The binder, an antibody Fv, covers a largely helical face of the Bacillota copper chaperone CopZ, together with the adjoining loops and the edge of a β-sheet. All structures and effects described here come from computation, and none was measured by experiment.

Target sequence: MEQVTLKVNGMSCGHCVKAVEGSVGELEGVNSVKVDLASGTVAVEYKSEQVTVDKIKETIDEEGYEVA

Starting design: VH: EVQLVESGGGLVQPGGSLRLSCAASGFTSPLPIMNWVRQAPGKGLEWVGEIILGFGGSTTHYAESVKGRFTISRDDSKNSLYLQMNSLKTEDTAVYYCARFRYGSGKSSNPEVREEPWGQGTTVTVSS VL: DIVMTQTPLSLSVTPGQPASISCKSSQSLVDSNGNTYLNWVLQKPGQSPQRLIYEVSNRDSGVPDRFSGSGSGTDFTLKISRVEAEDVGVYYCMQGLELTTFGQGTKLEIK

Predicted starting complex, target first:
Amino acid sequence: MEQVTLKVNGMSCGHCVKAVEGSVGELEGVNSVKVDLASGTVAVEYKSEQVTVDKIKETIDEEGYEVA
Amino acid sequence: EVQLVESGGGLVQPGGSLRLSCAASGFTSPLPIMNWVRQAPGKGLEWVGEIILGFGGSTTHYAESVKGRFTISRDDSKNSLYLQMNSLKTEDTAVYYCARFRYGSGKSSNPEVREEPWGQGTTVTVSS
Amino acid sequence: DIVMTQTPLSLSVTPGQPASISCKSSQSLVDSNGNTYLNWVLQKPGQSPQRLIYEVSNRDSGVPDRFSGSGSGTDFTLKISRVEAEDVGVYYCMQGLELTTFGQGTKLEIK
Repeated sequence: MEQVTLKVNGMSCGHCVKAVEGSVGELEGVNSVKVDLASGTVAVEYKSEQVTVDKIKETIDEEGYEVA
Repeated sequence: EVQLVESGGGLVQPGGSLRLSCAASGFTSPLPIMNWVRQAPGKGLEWVGEIILGFGGSTTHYAESVKGRFTISRDDSKNSLYLQMNSLKTEDTAVYYCARFRYGSGKSSNPEVREEPWGQGTTVTVSS
Repeated sequence: DIVMTQTPLSLSVTPGQPASISCKSSQSLVDSNGNTYLNWVLQKPGQSPQRLIYEVSNRDSGVPDRFSGSGSGTDFTLKISRVEAEDVGVYYCMQGLELTTFGQGTKLEIK
């Protein structure tokens, strides 16, 4: 079980939180997701044998948010 | 395919308690966000609340009409969502649905994440 | 607390004729990125609700192209170009910007 915290720009509302937590949280291998709007971060707990950090970043980018 | 099934509805007196269950089946992905919606007889849809599985614990939000009386919880080992209803009022009489709402863009190629299933509903009657 | 107001609350339509349902929100449903969180939901008689349209104008899979959504900001419209008997039911607009709120519903009947 691995953890990563990503800096993500463009998140400003409650829907943004649910869009990111929902889309990333539904990836096979992701155990949990936490968006912190104040710091602009997305923390992810995941199984590296099932999902990559690059896939997590791609998923966030597809939702319209920029990963730093 | 994917399916949500509510259970636990019934007749209860005002001031009583009841626990509803929502069993999820056919899903290959986690369900990080789930909702309860109710519909009183002959009335429209009313959102009850949501549960968001997060890092370090779940976050819940409730409609003002049920806040403090209803609690949403989940058991991931059973793929189940719960609605604990306490201090029930006659106004809580309704069909209760669990539902998965989609909040993302839907760009994923996985058809499961694009679906927005609702259960068939379970009926709660609060009457003396 | 975003209030959603639908008009009309009841609509009776001759088969083959158009129908139009209005939904107004108490505040803009547009986020800082320009996305608009307005959906349309149909509940057919004796059935659970089902989504028809998401983000104003996008039809869900299997929804006929006679259904179209439009609008911006606080004013939204669902149109059915030619009403069919299978379209009967109650139509709700639904916002997802902050929490979730439904309109009162518009009951569509065939005449």

Numbering is sequential along each chain and follows no antibody scheme. In the starting model, target Lys18 forms a salt bridge with heavy Glu50 and lies against heavy Ile33, Ile52 and Tyr103. Target Glu26 pairs with heavy Arg100, heavy Phe55 rests on the sheet, and the light chain gathers around target His15.

In trial 1, the light Y37T substitution is predicted to be roughly neutral with respect to affinity. The small threonine in CDR-L1 contacts target His15 as the tyrosine does, suggesting that an aromatic ring is dispensable here. Light Asp31 gains a hydrogen bond to that histidine, while heavy Tyr103 loses contact with it. The starting design remains the running best.

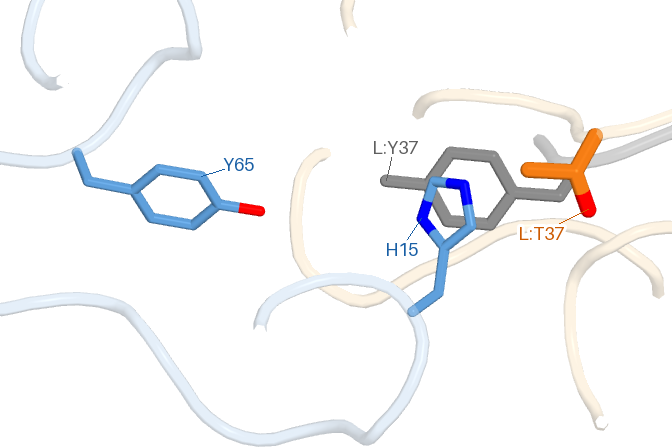
Light Y37T near target His15 and Tyr65, with the old side chain in gray, the new one in orange and target residues in blue. Here and below, any dashes link polar atoms that lie close in one sampled model; the text goes by what most predictions agree on, which may be fewer bonds.

In trial 2, there is reason to expect that light D31L/E98R makes binding weaker. Light Asp31 only grazes the target, whereas light Glu98 in CDR-L3 hydrogen-bonds to the backbone of target Gly14. Arginine could not accept such a bond, but the variant cannot be placed reliably, so the cause is unresolved. Neither substitution is kept.

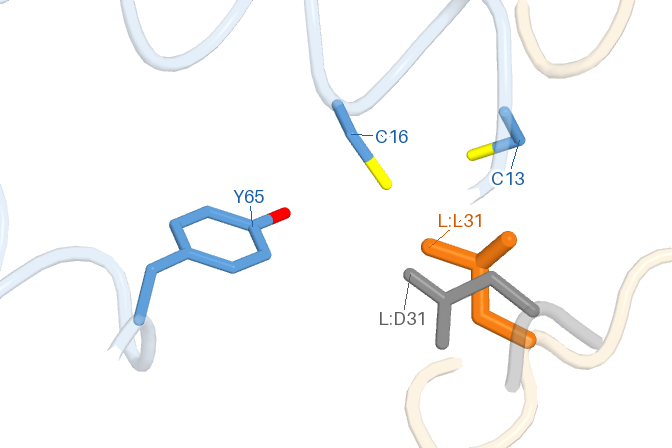
Light D31L, superimposed on the earlier pose, with target Cys13, Cys16 and Tyr65.

With heavy S29W/E50D, in trial 3, the modelled complex seems more loosely bound. In the running best, heavy Ser29 touches target Glu26 and heavy Glu50 pairs with target Lys18. Tryptophan may crowd CDR-H1, or the shorter aspartate may reach the lysine poorly, but there is no dependable pose to distinguish these possibilities. The pair is dropped.

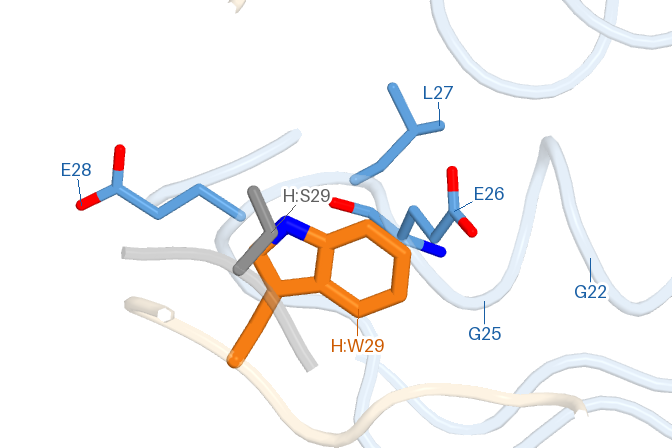
Heavy S29W, superimposed on the earlier pose, with target Gly22 and Gly25 through Glu28.

In trial 4, heavy R100K with light Y37I is a predicted gain for binding. The CDR-H3 lysine preserves the salt bridge to target Glu26 and also packs against it, while the isoleucine maintains contact with target His15. Heavy Thr28, Leu31 and Pro32 pick up contacts, although heavy Pro30 and light Asn33 each give one up. Closer packing along the helix may explain the gain, which cannot be assigned to either substitution alone. This variant becomes the running best.

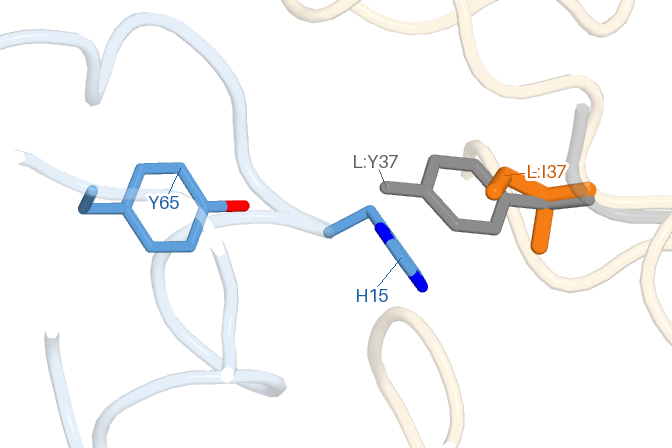
Light Y37I with target His15 and Tyr65.

In trial 5, the heavy L53F/S108Y substitutions greatly reduce predicted affinity. Heavy Leu53 only skims target Asn31 and Val33, as heavy Ser108 does target Glu62 and Glu63. Sparse contact need not imply room for an aromatic ring, although without a reliable pose crowding remains a conjecture. Both are discarded.

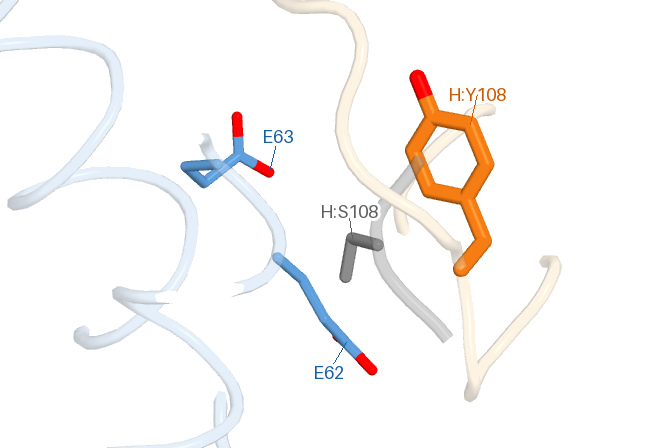
Heavy S108Y, superimposed on the earlier pose, with target Glu62 and Glu63.

In trial 6, light D31K is expected to make binding weaker. Unlike the marginally engaged aspartate, the lysine hydrogen-bonds to target His15 and Tyr65. Across the interface, however, heavy Thr28, Leu31 and Pro32 lose the contacts acquired in trial 4. These losses may outweigh the new bonds, and the aspartate is retained.

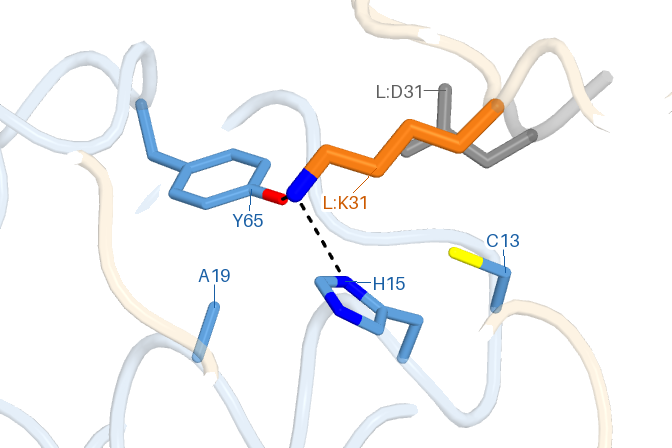
Light D31K with target Cys13, His15, Ala19 and Tyr65.

With heavy P30N and light L97H, in trial 7, the modelled complex seems more tightly bound. The CDR-H1 proline scarcely reaches the target, whereas the asparagine amide hydrogen-bonds to the backbone of target Asn31. Light Leu97 brushes target His15, and its replacement makes no persistent contact. The new bond is a plausible contributor, but neighboring CDR-H1 contacts also rearrange and neither substitution is tested alone. Both enter the running best.

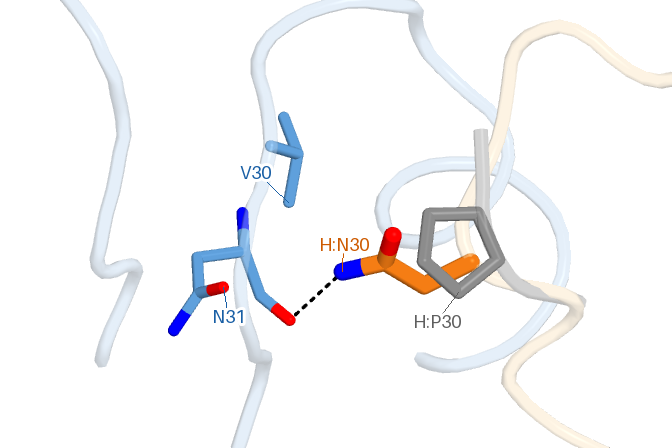
Heavy P30N with target Val30 and Asn31.

In trial 8, heavy S108N with light S32Y amounts to a computed loss for binding. Heavy Asn108 gains a hydrogen bond to target Glu62, but heavy Ser109 loses its own. Light Ser32 hydrogen-bonds to the side chain and backbone of target Ser12, while the tyrosine merely leans on target Gly10. A small hydroxyl side chain may suit this loop better, and both serines stay.

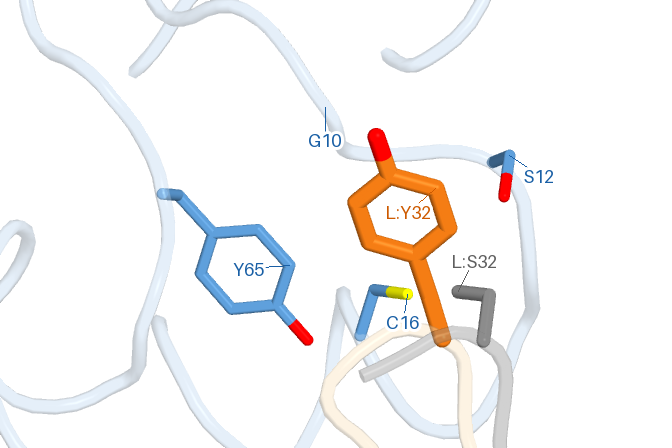
Light S32Y, with the old binder superimposed on the new pose, near target Gly10, Ser12, Cys16 and Tyr65.

In trial 9, the heavy G54E substitution enhances predicted affinity. Where glycine offers almost no contact, the CDR-H2 glutamate packs against target Glu21 and Lys34 and forms a salt bridge with the lysine. Heavy Phe55 also gains a backbone hydrogen bond with target Val33, and heavy Ile33 a contact with target Gly22. These gains apparently outweigh the nearby like charge of target Glu21, and the substitution is carried forward.

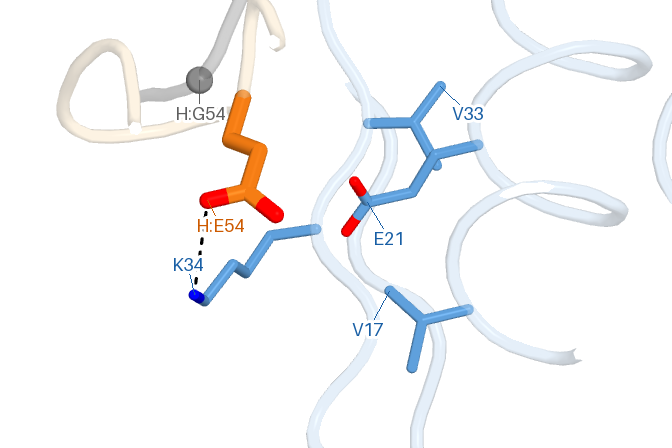
Heavy G54E with target Val17, Glu21, Val33 and Lys34.

In trial 10, there is reason to expect that heavy Y103E makes binding much weaker. The CDR-H3 tyrosine lies against target His15 and Lys18, and its backbone hydrogen-bonds to the histidine. The variant yields no trustworthy pose. Although glutamate complements the lysine in charge, it probably cannot replace the broad packing surface of the ring, so the tyrosine stays.

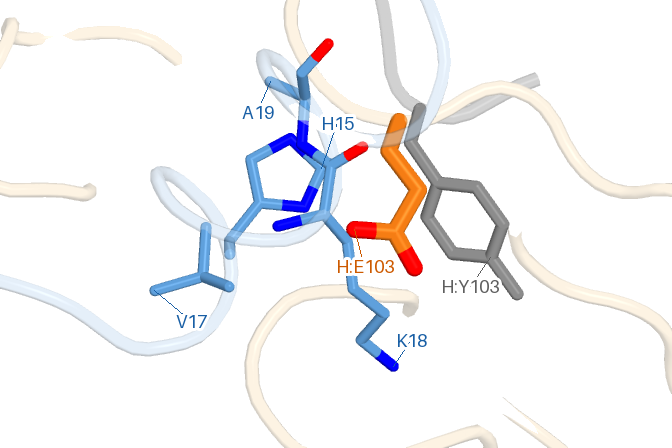
Heavy Y103E, superimposed on the earlier pose, with target His15, Val17, Lys18 and Ala19.

With heavy N30M/E54M, in trial 11, the modelled complex seems far more loosely bound. Heavy Met30 touches target Asn31 without the hydrogen bond, and heavy Met54 loses the salt bridge to target Lys34 and makes little contact. Heavy Ile33 and Ile52 also lose packing on the helix. Hydrophobic side chains appear to be poor replacements for this polar pair, and the running best is unchanged.

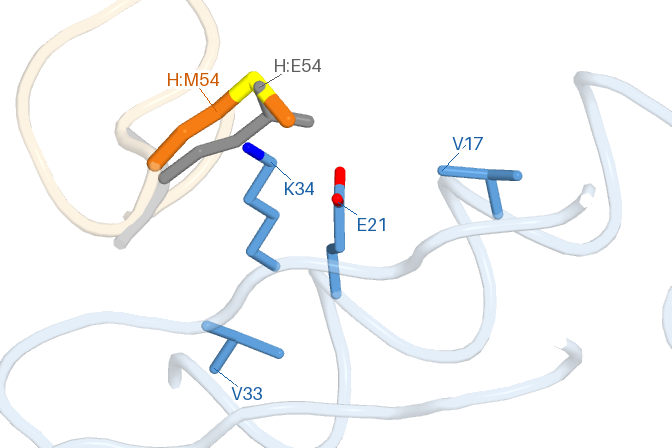
Heavy E54M with target Val17, Glu21, Val33 and Lys34.

In trial 12, heavy G104K/K107N reads as a predicted loss for binding. Heavy Lys104 packs against target Ala19, Glu63 and Tyr65, where glycine makes little contact, and heavy position 107 remains peripheral. Further along CDR-H3, heavy Asn110 and Val113 lose their hydrogen bonds to target Glu26, which suggests an unfavorable adjustment of the loop. The pair is not kept.

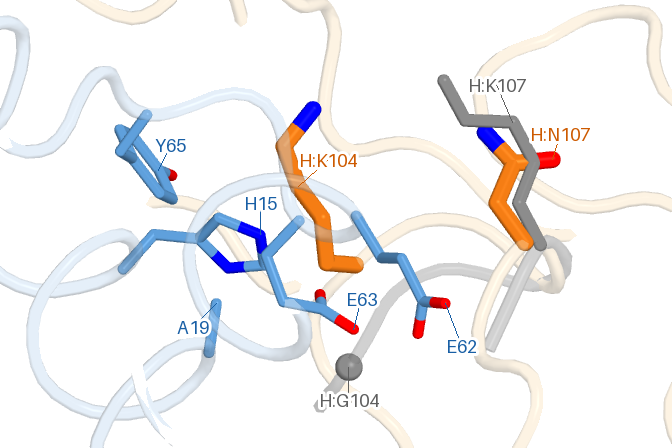
Heavy G104K/K107N with target His15, Ala19, Glu62, Glu63 and Tyr65.

In trial 13, the heavy I52W/G104N substitutions sharply reduce predicted affinity. The CDR-H2 tryptophan extends the isoleucine's contact with target Lys18 to Val17 and Glu21, while heavy Asn104 remains as marginal as the glycine. Heavy Ile33, Ser109 and Val113 each lose a contact. The large ring may hold other loops off the target, although the asparagine could also contribute. Both are set aside.

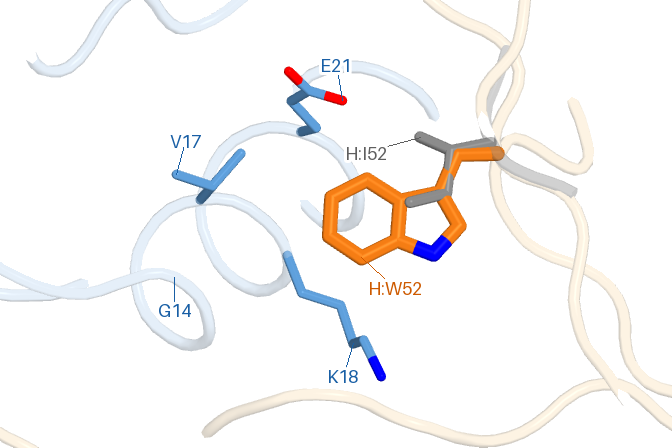
Heavy I52W with target Gly14, Val17, Lys18 and Glu21.

In trial 14, heavy I33N is expected to make binding much weaker. The CDR-H1 isoleucine covers target Lys18 and Gly22, whereas asparagine hardly reaches the lysine, and light Gly96 loses its hydrogen bond to target His15. The lysine's aliphatic stem and the surface exposed by the glycine probably call for a nonpolar partner. The isoleucine is retained.

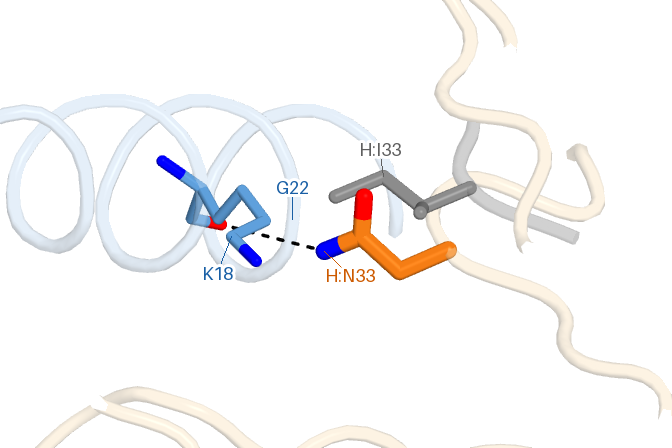
Heavy I33N with target Lys18 and Gly22.

With heavy P32N/V113K, in trial 15, the modelled complex seems far more loosely bound. Between them, heavy Pro32 and Val113 cover target Gly22, Ser23, Gly25 and Glu26. In the variant the binder shifts, with heavy Asn32 hydrogen-bonding to target Lys18, Ala19 and Ser23, and heavy Lys113 lying against target Asp61 and Glu62. Heavy Asn30, Ile33 and Glu54 lose contacts, suggesting that the original nonpolar pair helps to seat the binder. Neither substitution is kept.

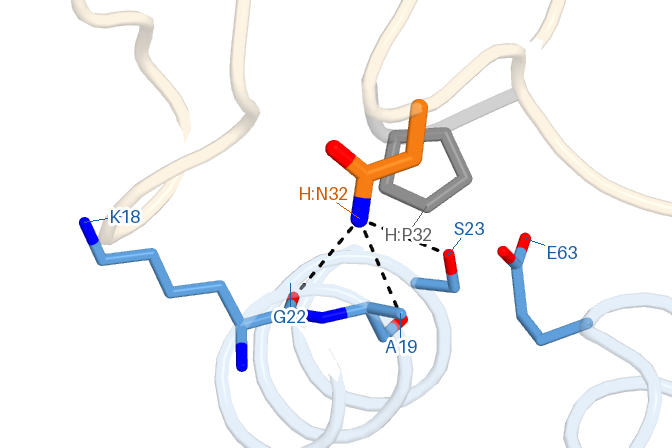
Heavy P32N, with the old binder superimposed on the new pose, near target Lys18, Ala19, Gly22, Ser23 and Glu63.

The best design overall is that of trial 9, which carries heavy P30N/G54E/R100K and light Y37I/L97H. Its interface is modelled with confidence, and its predicted binding is far better than that of the starting design.

Final design: VH: EVQLVESGGGLVQPGGSLRLSCAASGFTSNLPIMNWVRQAPGKGLEWVGEIILEFGGSTTHYAESVKGRFTISRDDSKNSLYLQMNSLKTEDTAVYYCAKFRYGSGKSSNPEVREEPWGQGTTVTVSS VL: DIVMTQTPLSLSVTPGQPASISCKSSQSLVDSNGNTILNWVLQKPGQSPQRLIYEVSNRDSGVPDRFSGSGSGTDFTLKISRVEAEDVGVYYCMQGHELTTFGQGTKLEIK

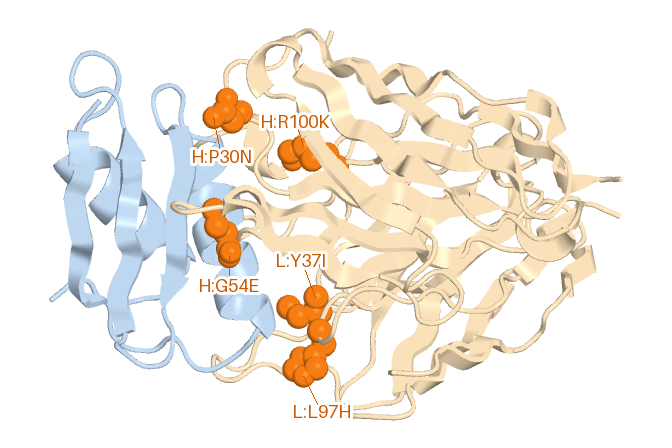
The final complex, with the target in pale blue, the binder in pale orange and side chains that differ from the start as orange spheres.

The predictions favor compact nonpolar side chains against the CopZ helix at heavy positions 32, 33, 52 and 113, and an aromatic ring at heavy 103. Single substitutions support this most directly for heavy Ile33 and Tyr103. Around this core, the favored design pairs heavy Glu50, Glu54 and Lys100 with target Lys18, Lys34 and Glu26, respectively. Small polar residues at heavy 30 and light 32 supply hydrogen bonds, and heavy Phe55, which is never varied, covers the sheet. Light 37 contacts target His15 without needing a ring. The predictions disfavor polar replacements in the core, removal of the surrounding polar partners, and added bulk that gains local contacts at the expense of those elsewhere.